# A Minibinder for a Bacterial Helix-Turn-Helix Domain

An arginine stood out from one helix of the target, a bacterial helix-turn-helix domain-containing protein, offering a binder both a positive charge and a long stem to lean against. The starting design, a helical minibinder of 90 residues, made use of both. All structures and binding outcomes described here were computed, not measured.

Target sequence: RRHHPKNEPLMTDIRANEIATMLDKLMQEKSSYLDPDLTLATLSRKLCIPAKQISIAINLVHQKNISRVINDYRIEYAKRALLTSDESITQIMMSSGFQTKSNFNREFSRITGMTPTAFRKQYEGENKSNLNCST

Starting binder sequence: PTEEEIFFDMYFEQLVDLFYDSIEASDKEIKELDEAVAELKESEEMKEFMAEVIAEIDSVPVEEIDKVLKKYAPDFKKMVIKKWKELRAQ

Modelled complex:
């Protein structure tokens, strides 16, 4: 063993990146973030990786906790659904994996700076206005 | 960050998710509550509370972690609401 980094007590960069890659594959291939019952505990079982190792790896690779990472995926899905469908805000919230409007609105605002309703109206109206208001 | 800070942040955010799942709040109230949550997170009271939560989580199988978090969620909510009311009084 050549060197033991003082600030990285439990995990190599290789292992952290392996865990982050396994998580991303799970999210991309299975859309697991859409499941409202997804928690760190269920991720630990699905990946066969101890919960604390997932948390350490995600912090090292993304500098975020796992809850923020899950909700980032969910909100990106919600943004697309808001612009590509006529579903209600409540329906999109539920299909995105959120259980309440309070939590959905909190996370949507954190990521976009807007409410879901304002986001849908602004981009739909702005795009139509820009196309139709060429003078 | 230390392991303890990583685990604190992880379980703290899960309690925050449970909190927001337990209330109906306006956009203005969400901003005020987020300020309260941020201030509470740095308090010694919350650090002591979270130490108890994490100790219990460490004593159970992974299948029971969500149950432990739900057990503590009412006390966490009381702390957030108390902090929120204190900030509004200022």
């Amino acid at each position: 063993r050549r060197h033991h980094p003082k600030n990285e007590p439990l995990m190599t960069d290789i292992r952290a990146n392996e865990i982050a890659t396994m998580l991303d594959k799970l999210m991309q291939e299975k859309s697991s973030y859409l499941d409202p019952d997804l928690t760190l505990a269920t991720l630990s079982r699905k990946l066969c990786i101890p919960a604390k190792q997932i948390s350490i790896a995600i912090n090292l690779v993304h500098q975020k906790n796992i809850s923020r990472v899950i909700n980032d995926y969910r909100i990106e899905y919600a943004k697309r659904a808001l612009l590509t469908s006529d579903e209600s805000i409540t329906q999109i919230m539920m299909s995105s994996g959120f259980q309440t409007k309070s939590n959905f609105n909190r996370e949507f605002s954190r990521i976009t700076g807007m409410t879901p309703t304002a986001f849908r109206k602004q981009y739909e109206g702005e795009n139509k206005s820009n196309l139709n208001c060429s003078t | 960050p230390t392991e303890e800070e990583i685990f604190f942040d992880m379980y703290f955010e899960q309690l925050v998710d449970l909190f927001y799942d337990s209330i109906e709040a306006s956009d203005k109230e969400i901003k005020e509550l987020d300020e309260a949550v941020a201030e509470l997170k740095e308090s010694e009271e919350m650090k002591e509370f979270m130490a108890e939560v994490i100790a219990e989580i460490d004593s159970v199988p992974v299948e029971e972690i969500d149950k432990v978090l739900k057990k503590y969620a009412p006390d966490f909510k009381k702390m957030v609401i108390k902090k929120w009311k204190e900030l509004r009084a200022q």

That arginine, R106, lay among the binder's E13, D17, Y20, I30 and D34. The binder's first helix ran across the site, from the target's L10 and I56 to its T100 and N103. The following loop met target S102, while the third and fourth helices reached target K52, A41 and T39. Each step altered the parent, meaning the best design up to that point, and was compared with it.

## Step 1: I23N + I30N

The binder's I23, in the loop, hydrogen-bonded through its backbone to target S102, and I30, in the second helix, rested against target R106. Replacing both with asparagine lowered predicted affinity. N30 formed hydrogen bonds with S102 but left R106, and the loop's backbone bonds from positions 23 and 25 disappeared. The new polar contacts apparently did not make up for these losses.

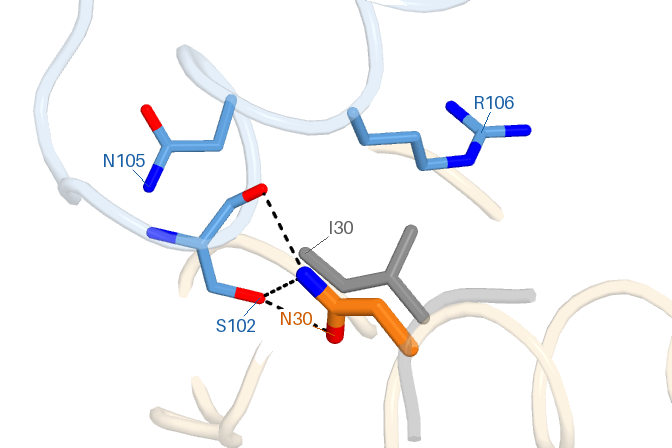
Close-up of I30N beside target S102, N105 and R106, with the old side chain in gray, the new one in orange and target residues in blue. Only one of the repeated predictions is pictured each time, with dashes for its possible hydrogen bonds; the text follows the consensus of the predictions, so the two can differ.

## Step 2: I6T + Y20E + D66T

In the binder's first helix, I6 lay against target S55 and N59, while Y20 covered target N103 and R106 and made a backbone hydrogen bond to T100. Binder D66, in the fourth helix, hydrogen-bonded to target T39. The variant ranked far worse. It could not be placed reliably on the target, so neither its contacts nor the substitution responsible could be identified.

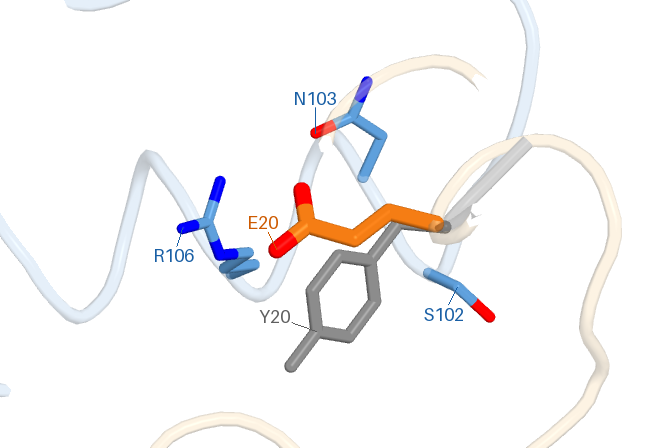
Y20E near target S102, N103 and R106, with the variant laid onto the parent's pose.

## Step 3: Y20M

Here the binder's Y20 alone gave up its ring, which had lain over target N103 and R106. Predicted affinity held steady. Methionine kept both contacts, although the backbone bond to target T100 was lost. A long nonpolar side chain seemed able to stand in for the ring, but with no gain the parent was retained.

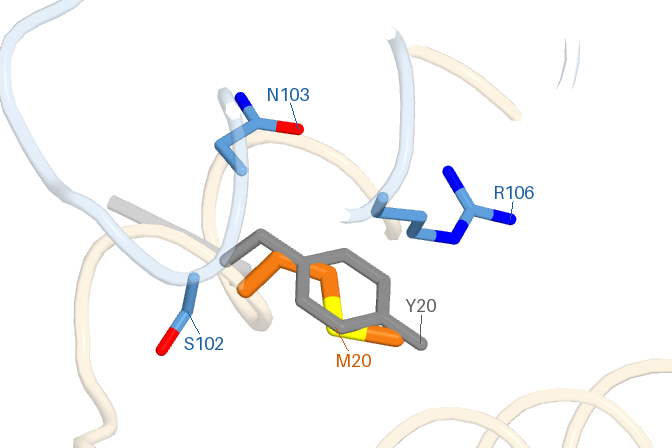
Y20M with target S102, N103 and R106.

## Step 4: F7A

The binder's F7, in the first helix, sat against target K52 and I56. With alanine there, the design ranked worse. The methyl group made no lasting contact with the target, which suggested that the position needed enough reach to cover the isoleucine or the lysine's hydrocarbon stem.

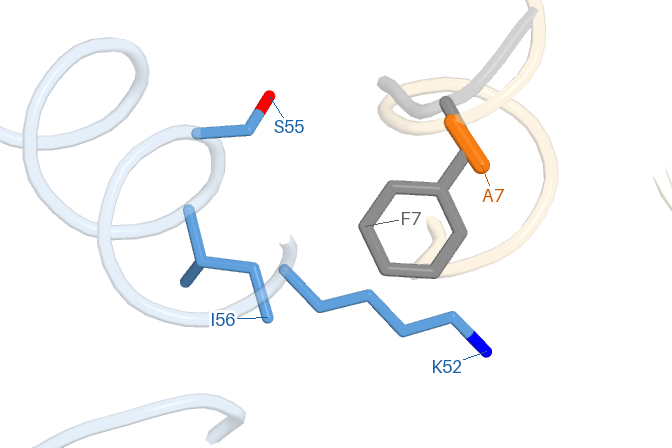
F7A facing target K52, S55 and I56.

## Step 5: P1L

P1, at the binder's amino terminus, only grazed target N59. Leucine left the ranking essentially unchanged and was not kept. It brushed target L10 instead, probably too lightly to matter.

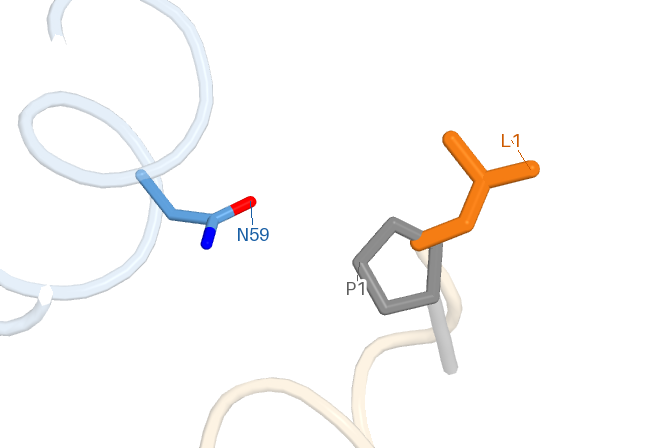
P1L near target N59.

## Step 6: I23V + V62D

The binder's I23 held target S102 through its backbone, and V62, in the fourth helix, touched target A41. Predicted affinity rose, and the variant became the parent. V23 preserved the backbone bond. D62 lay against target A51, hydrogen-bonding to its backbone and to target S44.

A carboxylate suits the first turn of a helix, where A51 sat, because backbone NH groups there lack partners. This was the likelier source of the gain, though neither substitution was tested alone.

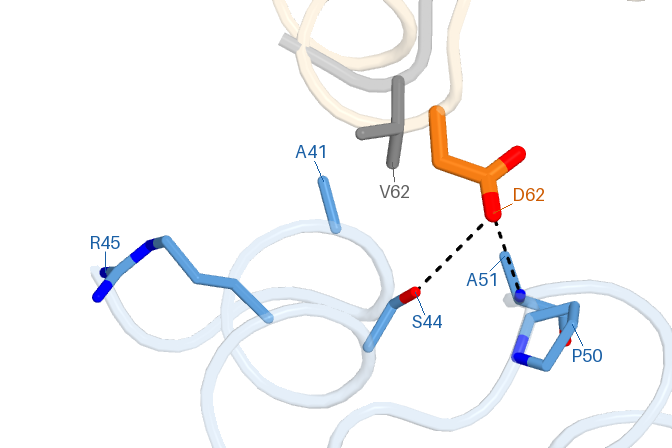
V62D among target A41, S44, R45, P50 and A51.

## Step 7: I6V + D9T + V16T

All three positions belonged to the binder's first helix. I6 contacted target S55 and N59, while D9 and V16 only skimmed target N65 and R106, respectively. The combination brought a large fall in predicted affinity.

V6 reached only N59, and both threonines remained marginal. Binder E3 lost target I56, and binder E13 exchanged its salt bridge to R106 for a hydrogen bond to N65. Threonine is a poor helix former, so a less stable helix may have compounded the shorter reach at position 6.

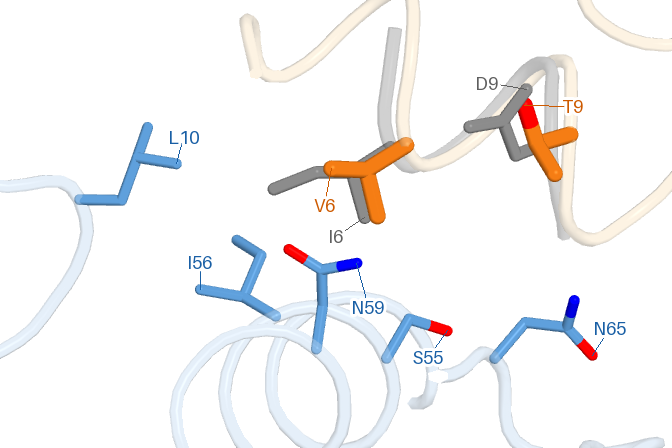
I6V and D9T with target L10, S55, I56, N59 and N65.

## Step 8: I6F

This substitution put an aromatic ring where the binder's I6 met target S55 and N59. The design ranked far worse. F6 kept both neighbors and added target I56, but binder E3 lost I56 and the salt bridge from E13 broke again. The ring may have been too bulky to let the helix settle, despite its wider contact.

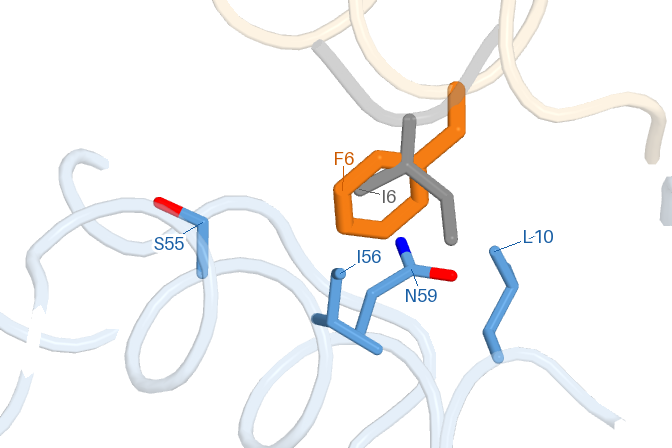
I6F against target L10, S55, I56 and N59.

## Step 9: P1Y + I6L

The binder's P1 lay at the fringe of target L10 and N59, and I6 still rested on S55 and N59. Predicted affinity fell. Y1 leaned on N59, while L6 traded S55 for I56. Farther along, binder D62 lost its bond to target S44. Leucine matches isoleucine in size, so shape may have mattered, although the tyrosine could equally have contributed.

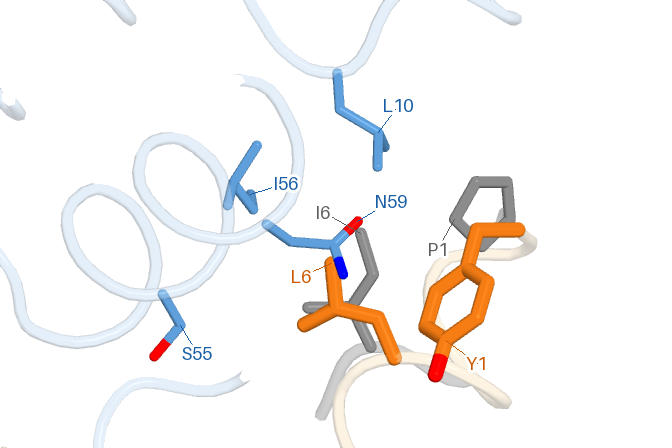
I6L and P1Y with target L10, S55, I56 and N59.

## Step 10: E3L + Y20W + I57V

The binder's E3 lay against the nonpolar target residues L10 and I56, Y20 covered N103 and R106, and I57, in the third helix, had no persistent target partner. Together the substitutions ranked better, and all three were carried forward.

L3 kept the glutamate's neighbors without placing a charge against them. W20 retained the tyrosine's contacts and extended to target S102, while V57 stayed out of the interface. Binder D17 gained a hydrogen bond to target S67, and D21 shifted from target T100 toward Q99. Better nonpolar coverage at position 3 or 20 plausibly explained the gain. The E13 salt bridge vanished here too, so its loss alone was unlikely to explain the earlier declines.

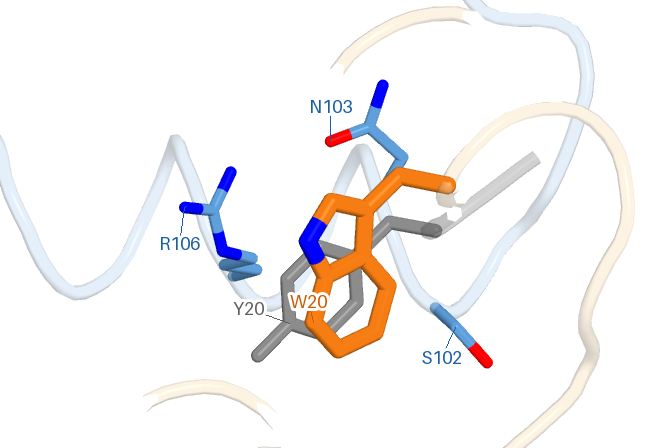
Y20W over target S102, N103 and R106.

## Step 11: F7V + D21F + D66R

The binder's F7 covered target K52 and I56, while D21 and D66 hydrogen-bonded to target Q99 and T39, respectively. Predicted affinity dropped sharply. V7, like the earlier alanine, fell short of the target. F21 and R66 still touched their partners but no longer hydrogen-bonded to them, and bonds to target N65, S102 and S44 were lost elsewhere. Any of the three substitutions could have contributed.

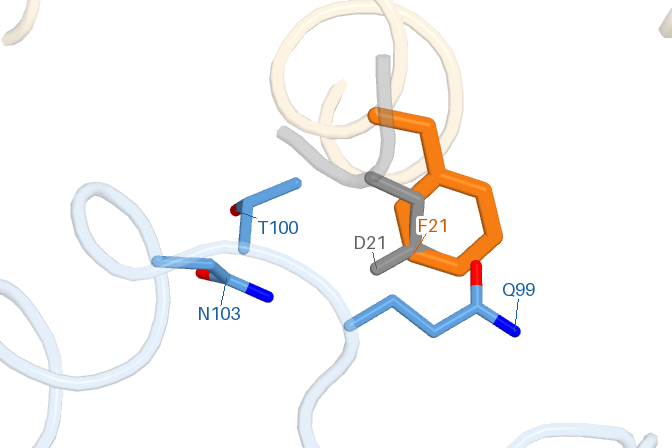
D21F beside target Q99, T100 and N103.

## Step 12: F7I

Isoleucine replaced the binder's ring against target K52 and I56. The variant ranked about level with the parent, which stayed in place. I7 still reached K52, and the neighboring binder I6 moved from target S55 onto I56. Unlike alanine or valine, isoleucine appeared just long enough for this position.

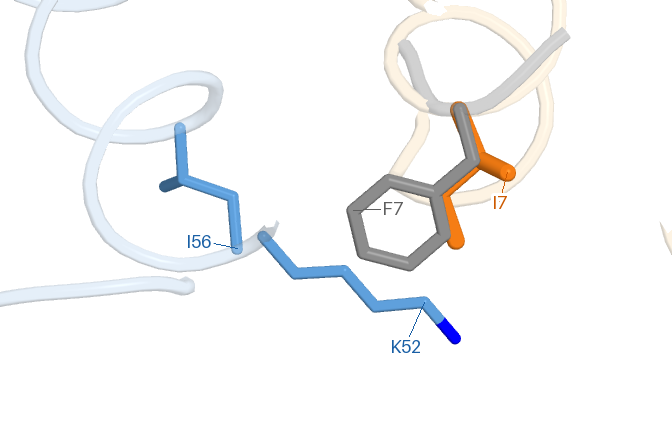
F7I with target K52 and I56.

## Step 13: D66V

The binder's D66 both touched target T39 and hydrogen-bonded to it. Valine in its place ranked worse. The contact survived but the bond did not, with no other change seen, which pointed to the value of an acceptor for this threonine.

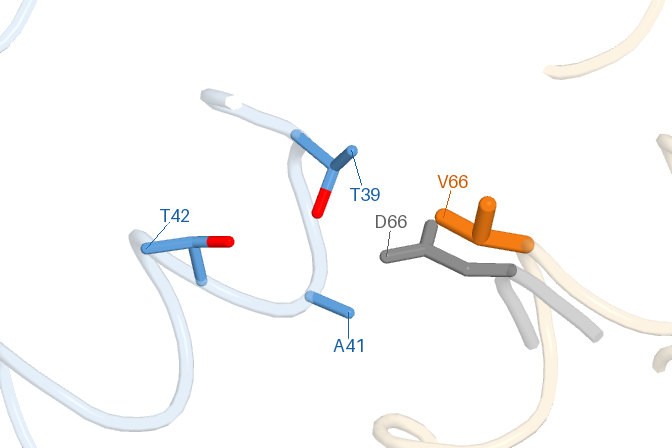
D66V near target T39, A41 and T42.

## Step 14: D9N + W20Y + D62L

In this parent, binder D9 hydrogen-bonded to target N65, W20 spanned target S102, N103 and R106, and D62 bonded to target S44 and the A51 backbone. A steep fall in predicted affinity followed. N9 hardly reached N65, and Y20 lost S102 and the backbone bond to T100. L62 touched A41 and A51 but could not hydrogen-bond through its side chain. These losses were consistent with the earlier gains at positions 20 and 62, without isolating either.

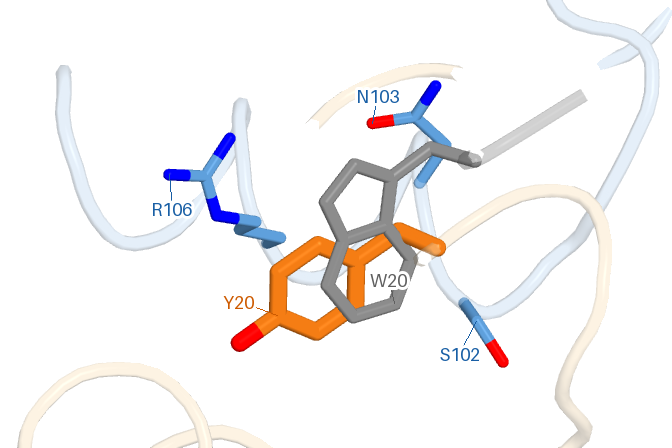
W20Y with target S102, N103 and R106.

## Step 15: M10E

The binder's M10, midway along the first helix, rested against target L40 and S55. Glutamate raised predicted affinity and gave a new parent. E10 kept those contacts, added target N65 and I66, and hydrogen-bonded to S55 and the I66 backbone. Burying a charge is usually costly, but here a hydroxyl and a backbone NH probably satisfied the carboxylate while its stem preserved the packing.

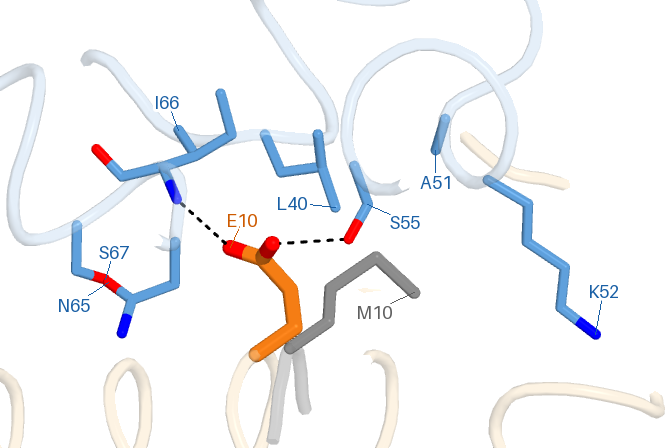
M10E among target L40, A51, K52, S55, N65, I66 and S67.

## Step 16: E10Y + E24S + A25S

Binder E10 was bonded to target S55 and I66. In the loop, E24 lightly touched target T100, K101 and S102, and A25 made a backbone bond to S102. The variant ranked far worse and was set aside. Y10 lay against L40 and I66 without the glutamate's hydrogen bonds, and both serines merely brushed S102. Weaker anchoring of the helix, the loop or both was the likely cause.

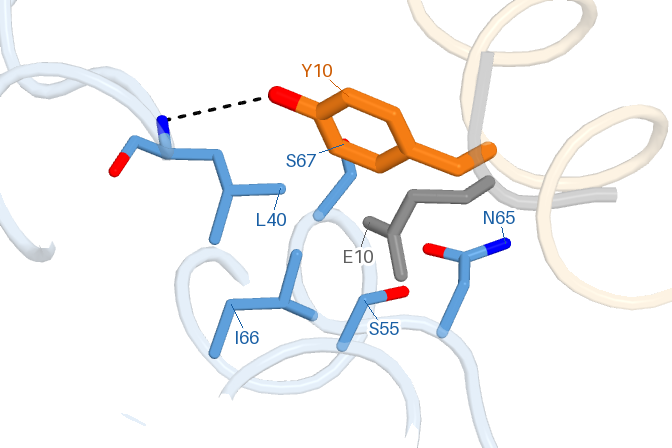
E10Y with target L40, S55, N65, I66 and S67.

## The final design

The best design came from step 15 and carried E3L + M10E + Y20W + I23V + I57V + V62D. It ranked far better than the start, and its interface was predicted with confidence.

Final binder sequence: PTLEEIFFDEYFEQLVDLFWDSVEASDKEIKELDEAVAELKESEEMKEFMAEVIAEVDSVPDEEIDKVLKKYAPDFKKMVIKKWKELRAQ

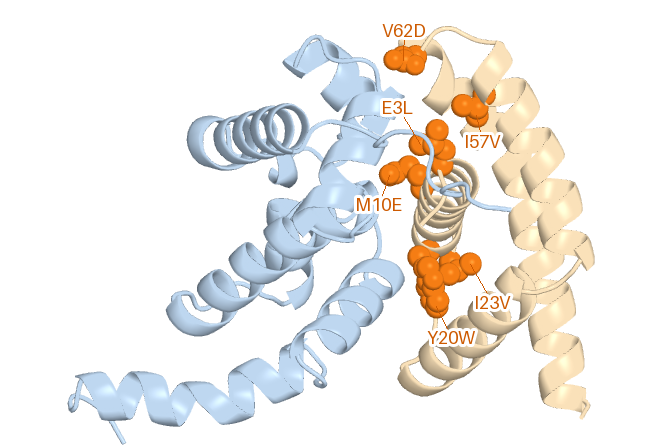
The final complex, with the target in pale blue, the binder in pale orange and side chains that differ from the start as orange spheres.

## What the predictions favored

The predictions favored carboxylates facing the target's hydroxyl and backbone groups: binder E10 at S55 and I66, D62 at S44 and A51, and D66 at T39. Single substitutions supported E10 and D66, whereas the evidence for D62 came from combinations.

Near target L10, K52, I56 and N59, they favored well-fitted nonpolar side chains: leucine at binder position 3, isoleucine at 6, and phenylalanine or isoleucine at 7. Around target R106, the best design used a broad ring at 20, backed by I30 and D34, with the loop backbone holding target S102. Methionine matched tyrosine at 20, and tryptophan, like L3, was favored only as part of a combination.

The changes to avoid, on these predictions, were a ring at binder position 6, a short side chain at 7, and replacing the anchoring carboxylates with residues that lost their hydrogen bonds. Variants that loosened the loop's hold on target S102 also ranked worse.